Designing a minibinder against DnrV

The target is anthracycline biosynthesis protein DnrV from Actinomycetes.

Target sequence: MTRFAPGAPAWFDLGSPDVAASADFYTGLFGWTATVVSDPGAGGYTTFSSDGKLVAAVARHQIDTPYHRPYGPGNDQHGMPAIWTVYFATDDADALTKRVETAGGEVIMTPMDVLGLGRMAVFADPAGAAFAVWRKGVMEGAEVTGVPGSVGWVELVTDGIGAARDFYPATLGLAPADTGLKGVTDPVWHIGDTPVAGTQELGVTGAVRPHWAVLFAVHDCDATVRRAVELGGSVENEPADTPRGRRADLLDPHGAGFSVVELREGYPAAAGGAS

Starting minibinder: GHRLTIERLSLDIFKIILLNLDTGEEVIFYFNFDEGKFYKDGVEYTVEDESVRIKILRYLNVMSRFNIKEHTAEI

Structure prediction before any mutation:
Amino acid sequence: MTRFAPGAPAWFDLGSPDVAASADFYTGLFGWTATVVSDPGAGGYTTFSSDGKLVAAVARHQIDTPYHRPYGPGNDQHGMPAIWTVYFATDDADALTKRVETAGGEVIMTPMDVLGLGRMAVFADPAGAAFAVWRKGVMEGAEVTGVPGSVGWVELVTDGIGAARDFYPATLGLAPADTGLKGVTDPVWHIGDTPVAGTQELGVTGAVRPHWAVLFAVHDCDATVRRAVELGGSVENEPADTPRGRRADLLDPHGAGFSVVELREGYPAAAGGAS
Amino acid sequence: GHRLTIERLSLDIFKIILLNLDTGEEVIFYFNFDEGKFYKDGVEYTVEDESVRIKILRYLNVMSRFNIKEHTAEI
């Protein structure tokens, strides 16, 4: 079980208008095993495992507007689009709610208990990038990250990088650090000396609204992109080399944006060192 | 502003109590998650204020996802 320090990306799930169809897409794409939670009250919540380790999930999701178009950025649609959500670890969702309010963020959903599993809330930063938080109970988060078949990275995609540099330290405790590296958008967000998330400028990935993006690690970016298209997904940005690895930006069949990345072995995370 | 209370009655049926904090008016209606429709007094109902409707749908999605039985929030 992976231990998550406060502020670390800990869990990832997809809201989908058709859980079974989404599960078929992601299992076909990444080779995941899907397990429907047996509790009838869970509404078909479906967990994904890679080599027996929990990596993500998909849940049923009512969309408040018709946006079942086969293409376009998922984050620019009306209301509550199909979207991957990043959950950041917290020790206290209620105290964090107050910090978000003080820091000029929005409380989208007040803290709620998830019976014995944990406690969650949903916020937006001042530029409108939504994120969730998770105070662990029995469920701590993903059991593996950073390897092919799991989430390898997350990025804040925004046109409000300056405001974010004040907001995330005051709320999630994420410290911004500048790499100064060509081809890397600064800052990289740290917990202590550990890089945990990146930054991207809005408009690079096809999205038109600030959000937190999920990047799934894969063995072969180009092959994964071809497979995604075969399965009914679409391409926002074709495979290209980046300092973090070869990457592509995609939409699933319901318009949910995600990225895939062939992570560079031993790449210097933006942390740049042990200090 | 409003006070929103949502109570899950079954797998797909949610009871919604929306209290207008300025007027004191209270509306009770229901949402069938499987159909994606609101109901009041047995007939399909439209939540006229789009901002309020979107907020209600956000809570319903999370409550369904995580099998949450009841929640109250000011919106």

All structures here are computed rather than measured, as is every verdict on binding.

Q: What does R8V/F33N/V62L do to the starting design, the first parent? Binder R8 hydrogen-bonds to the target's G41 backbone, loop residue F33 lies against target R60 and Q62, and helix residue V62 meets target M109, M112 and M120.

A: Computed binding goes down, and the parent stays. No reliable complex is predicted, so contacts cannot say which mutation is responsible.

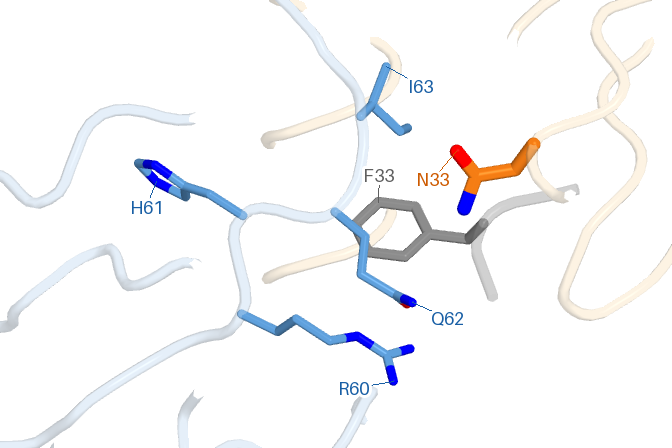
F33N beside target R60, H61, Q62 and I63, with the old side chain gray, the new one orange and target residues blue. Here and below, any dashes link polar atoms that lie close in one sampled model; the text goes by what most predictions agree on, which may be fewer bonds.

Q: How does V62E/S64W/N67Y fare? Binder V62 rests on the target's methionines, while S64 and N67 hydrogen-bond to target R60 and D39, respectively.

A: This candidate is a poorer predicted binder and is dropped. Its placement on the target is uncertain. Burying glutamate among methionines could be costly, but that mutation is not tested alone.

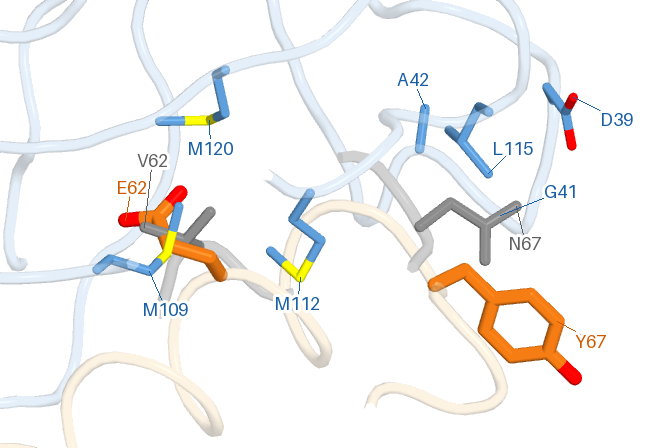
N67Y and V62E with target D39, G41, M109, M112 and M120.

Q: What about R65A? This arginine on the binder helix forms a salt bridge with target D13, hydrogen-bonds to target Y87 and leans on target Y45 and A59.

A: Computed binding goes up sharply, making this the new parent. Alanine only grazes target A42, Y45 and A59, but contacts appear elsewhere, including binder F33 with target H61 and a salt bridge from binder R53 to target D64. Accommodating the bulky, charged arginine probably costs more than its bonds repay.

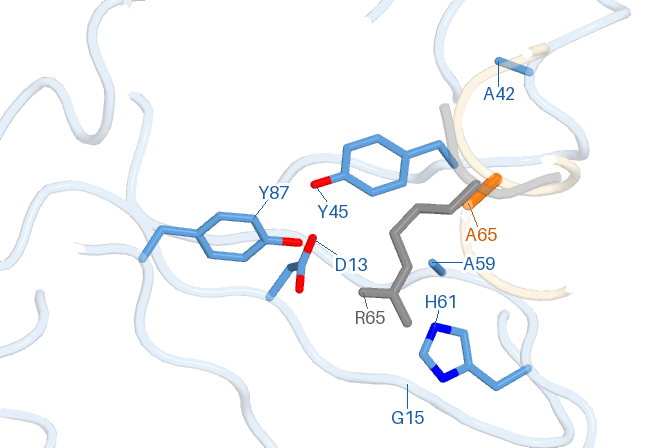
R65A with target D13, A42, Y45, A59 and Y87.

Q: What follows from R8G/F66L? Binder R8, on the first strand, bonds to the target's G41 backbone, and F66, at the helix end, touches target Y45, V114 and M120.

A: The result is a poorer predicted binder, so the parent stands. Glycine makes no lasting contact, leucine misses target V114, and binder F33 loses some packing. Reduced contact or a more flexible strand could be responsible.

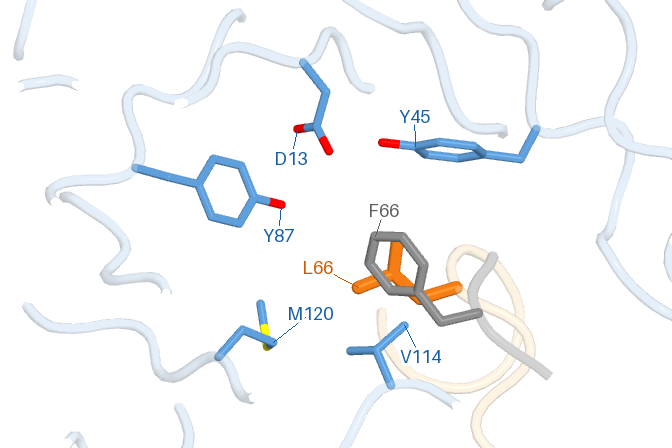
F66L with target Y45, V114 and M120.

Q: How does R58L compare? In the parent, this helix arginine lies against target M80 and I108.

A: Computed binding is about level, and the mutation is not kept. Leucine reaches target I63, I108 and M109, but contacts with target M80 and the salt bridge to target D64 disappear. The gains and losses may cancel.

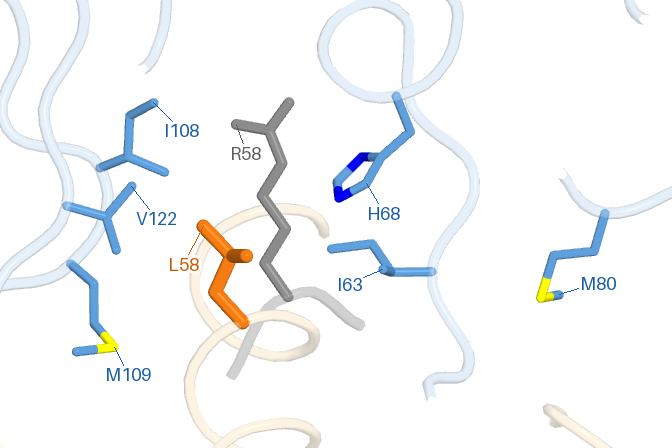
R58L with target I63, M80, I108 and M109.

Q: What happens with K55Y, at a binder helix position that has no stable contact with the target?

A: Computed binding goes down, so lysine stays. Tyrosine hydrogen-bonds to the target's V107 backbone and touches its I108, while binder I54 and L57 lose target M80 and binder F66 loses target M120. The new contacts seem to come at the expense of packing along the helix.

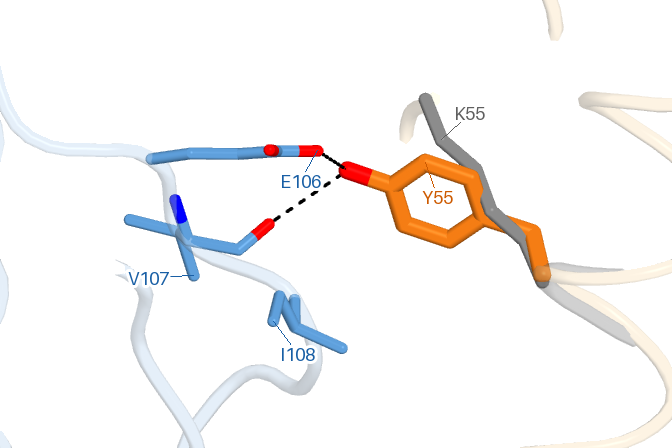
K55Y with target E106, V107 and I108.

Q: And N61E/F66V/H71V? Binder N61 touches target H61 and bonds to the target's Q62 backbone. F66 meets target Y45, V114 and M120, while strand residue H71 bonds to target T110 and touches target M112.

A: Predicted binding holds roughly steady, and the parent is retained. Glutamate lies against target H61 and I63, V66 against target V114 and L115, and V71 against target M112. Fresh nonpolar contacts may offset the lost hydrogen bonds.

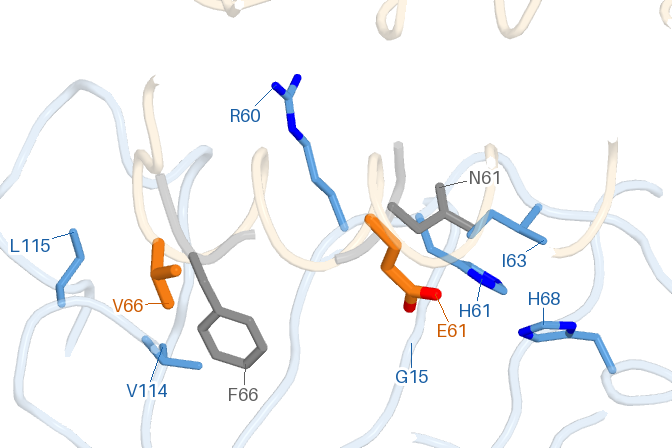
F66V and N61E with target H61, I63, V114 and L115.

Q: What does R58Y/S64Y bring? On the binder helix, R58 contacts target M80 and I108, and S64 only brushes target G41, A42 and G43.

A: It is a better predicted binder and becomes the parent. The binder shifts, with Y58 settling among target I63, H68, I108, M109 and V122. Binder Y64 lies against target G43 and R60, making a backbone hydrogen bond with the first and also bonding to the second. Both rings plausibly fill space better, though their contributions cannot be separated.

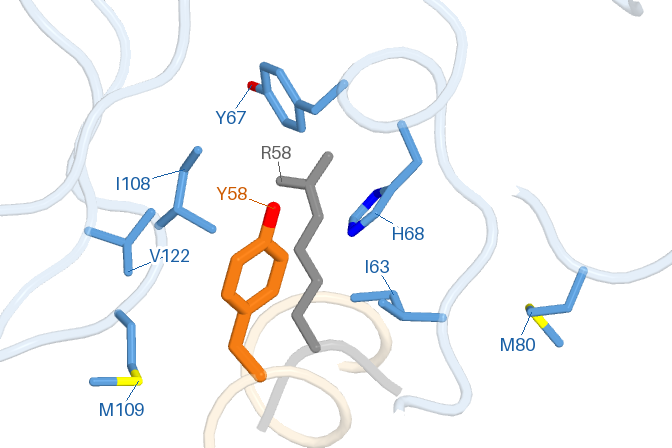
R58Y with target I63, H68, I108, M109 and V122.

Q: Where does E35Q/Y59F/N67G lead? Binder loop residue E35 has no regular partner, helix residue Y59 touches target M109 and hydrogen-bonds to target T110, and loop residue N67 rests on target G41 and A42.

A: Computed binding goes up, and all three mutations carry forward. Q35 skims target Q62, F59 sits on target M109 and M112, and G67 bonds backbone to backbone with target G41. Phenylalanine may suit the greasy methionines, and glycine may let the loop approach closely, but neither is tested separately.

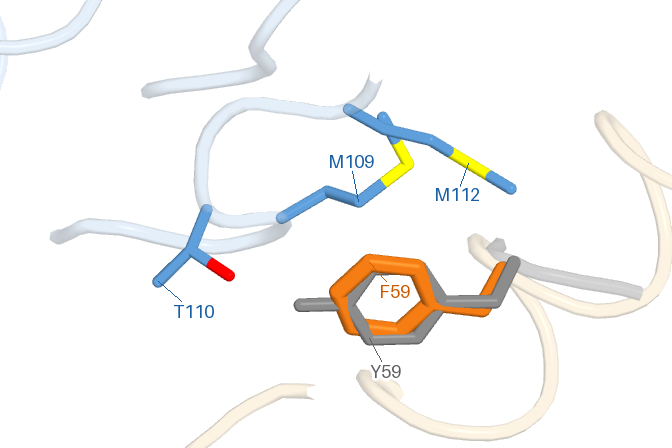
Y59F with target M109, T110 and M112.

Q: What is the effect of F66W? Binder F66 now contacts target Y45, V114 and L117.

A: Computed binding is essentially unchanged, and phenylalanine stays. Tryptophan touches the same residues, while binder G67 loses its backbone bond. The larger ring apparently fits without adding anything useful.

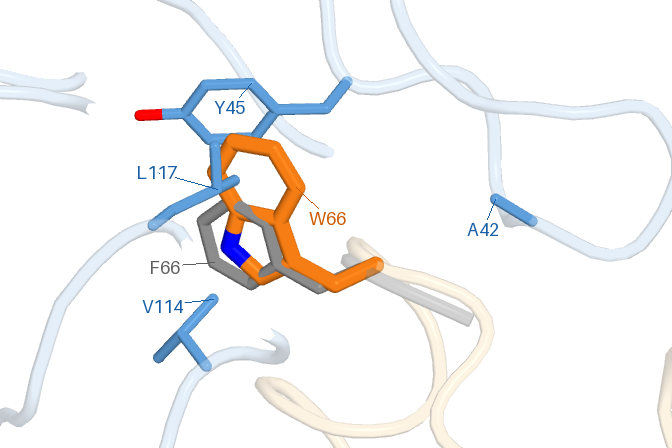
F66W with target Y45, V114 and L117.

Q: How does L57Y/I68E turn out? Binder L57, on the helix, touches target I63, and loop residue I68 covers target M112, V114 and L115.

A: It is a poorer predicted binder and is set aside. Tyrosine still touches target I63. Glutamate bonds to the target's L115 backbone but loses its V114, and binder G67's backbone bond goes too. Charge on a nonpolar patch is a likely cost, though tyrosine may contribute.

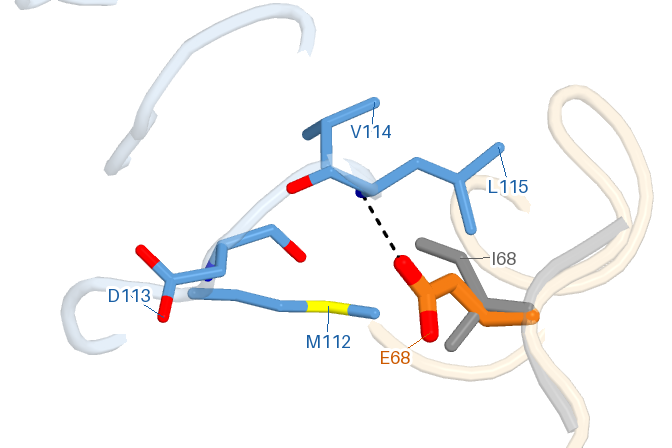
I68E with target M112, V114 and L115.

Q: What comes of F31N/I54F/F66K? Binder strand residue F31 grazes target Q62, helix residue I54 meets target T65, and F66 lies against target Y45, V114 and L117.

A: Computed binding goes down steeply, leaving the parent in place. N31 has no lasting contact, and F54 keeps target T65. Lysine forms a salt bridge with target D13 and bonds to target Y45, but loses target L117. As with binder R65, pairing with target D13 may not repay burying a charge, although the other mutations could share the blame.

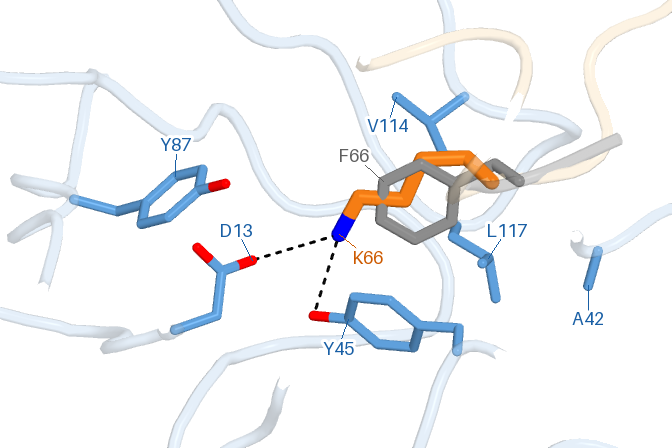
F66K with target D13, Y45, V114 and L117.

Q: What about R8Q/V62T/H71T? Binder R8 bonds to the target's G41 backbone, V62 touches target M109, M112 and M120, and H71 touches target M112.

A: This is a comparable predicted binder, and it does not replace the parent. Glutamine loses the bond, T62 keeps target M109 and M120, and T71 keeps target M112. Threonine's valine-like shape may explain the tolerance, and the arginine's bond seems dispensable.

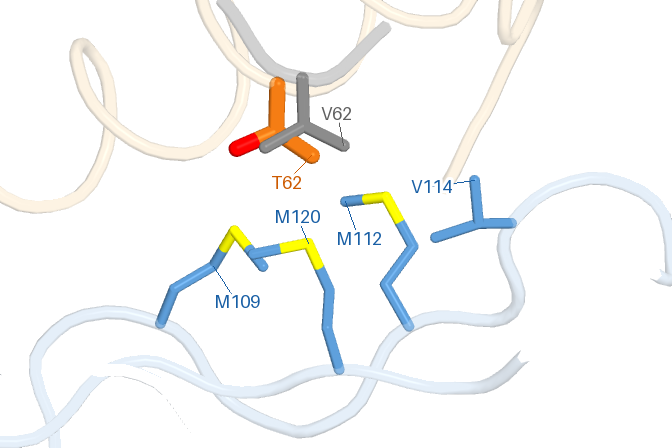
V62T with target M109, M112 and M120.

Q: How does F33M/F59A/N61D perform? Binder F33 spans target R60, H61 and Q62, F59 covers target M109 and M112, and N61 lies along target H61, Q62 and I63.

A: Computed binding goes down, and the mutations are discarded. M33 makes backbone hydrogen bonds but packs only against target Q62, and alanine scarcely reaches the target's methionines. D61 bonds to the target's Q62 and I63 backbone, while binder D34 loses its salt bridge to target R60. Lost aromatic packing may outweigh the added hydrogen bonds.

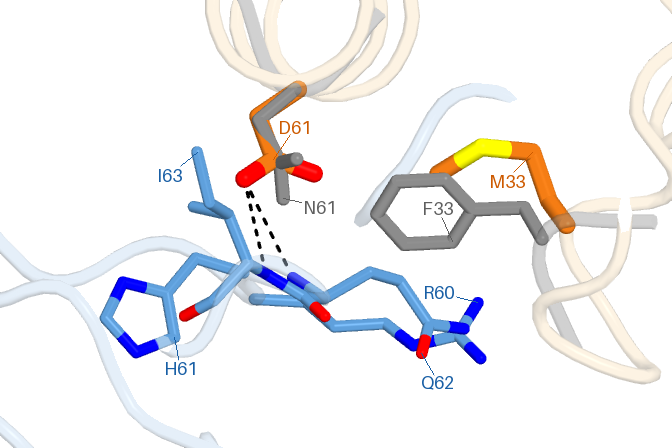
N61D and F33M with target R60, H61, Q62 and I63.

The best design overall carries E35Q/R58Y/Y59F/S64Y/R65A/N67G. It is a far better predicted binder than the start, with a confidently modelled interface.

Final sequence: GHRLTIERLSLDIFKIILLNLDTGEEVIFYFNFDQGKFYKDGVEYTVEDESVRIKILYFLNVMYAFGIKEHTAEI

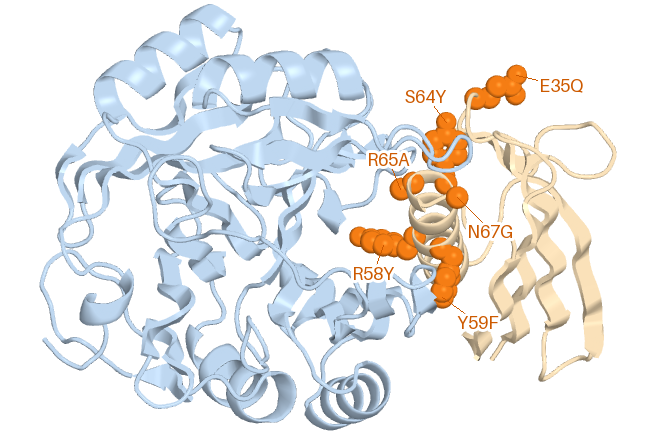
The final complex, with the target pale blue, the binder pale orange and side chains that differ from the start as orange spheres.

The predictions favor a binder that presents nonpolar side chains to the target's I108, M109, M112, V114 and M120. On the binder, that means aromatic rings at 58 and 59, a compact branched residue at 62, and hydrophobic residues at 66, where size can vary, and 68. Binder F33, D34 and N61 hold the target stretch from R60 to I63 through ring packing, a salt bridge and hydrogen bonds, while binder Y64 and G67 pair with the target backbone at G43 and G41. The clearest single preference is for small alanine over arginine at binder position 65.

The predictions disfavor reaching for target D13 with a positive charge from binder position 65 or 66, placing glutamate at 62 or 68, and removing the rings at 33 and 59, though most of that evidence comes from combined mutations. They also disfavor tyrosine at binder position 55, where an extra hydrogen bond comes with lost packing elsewhere.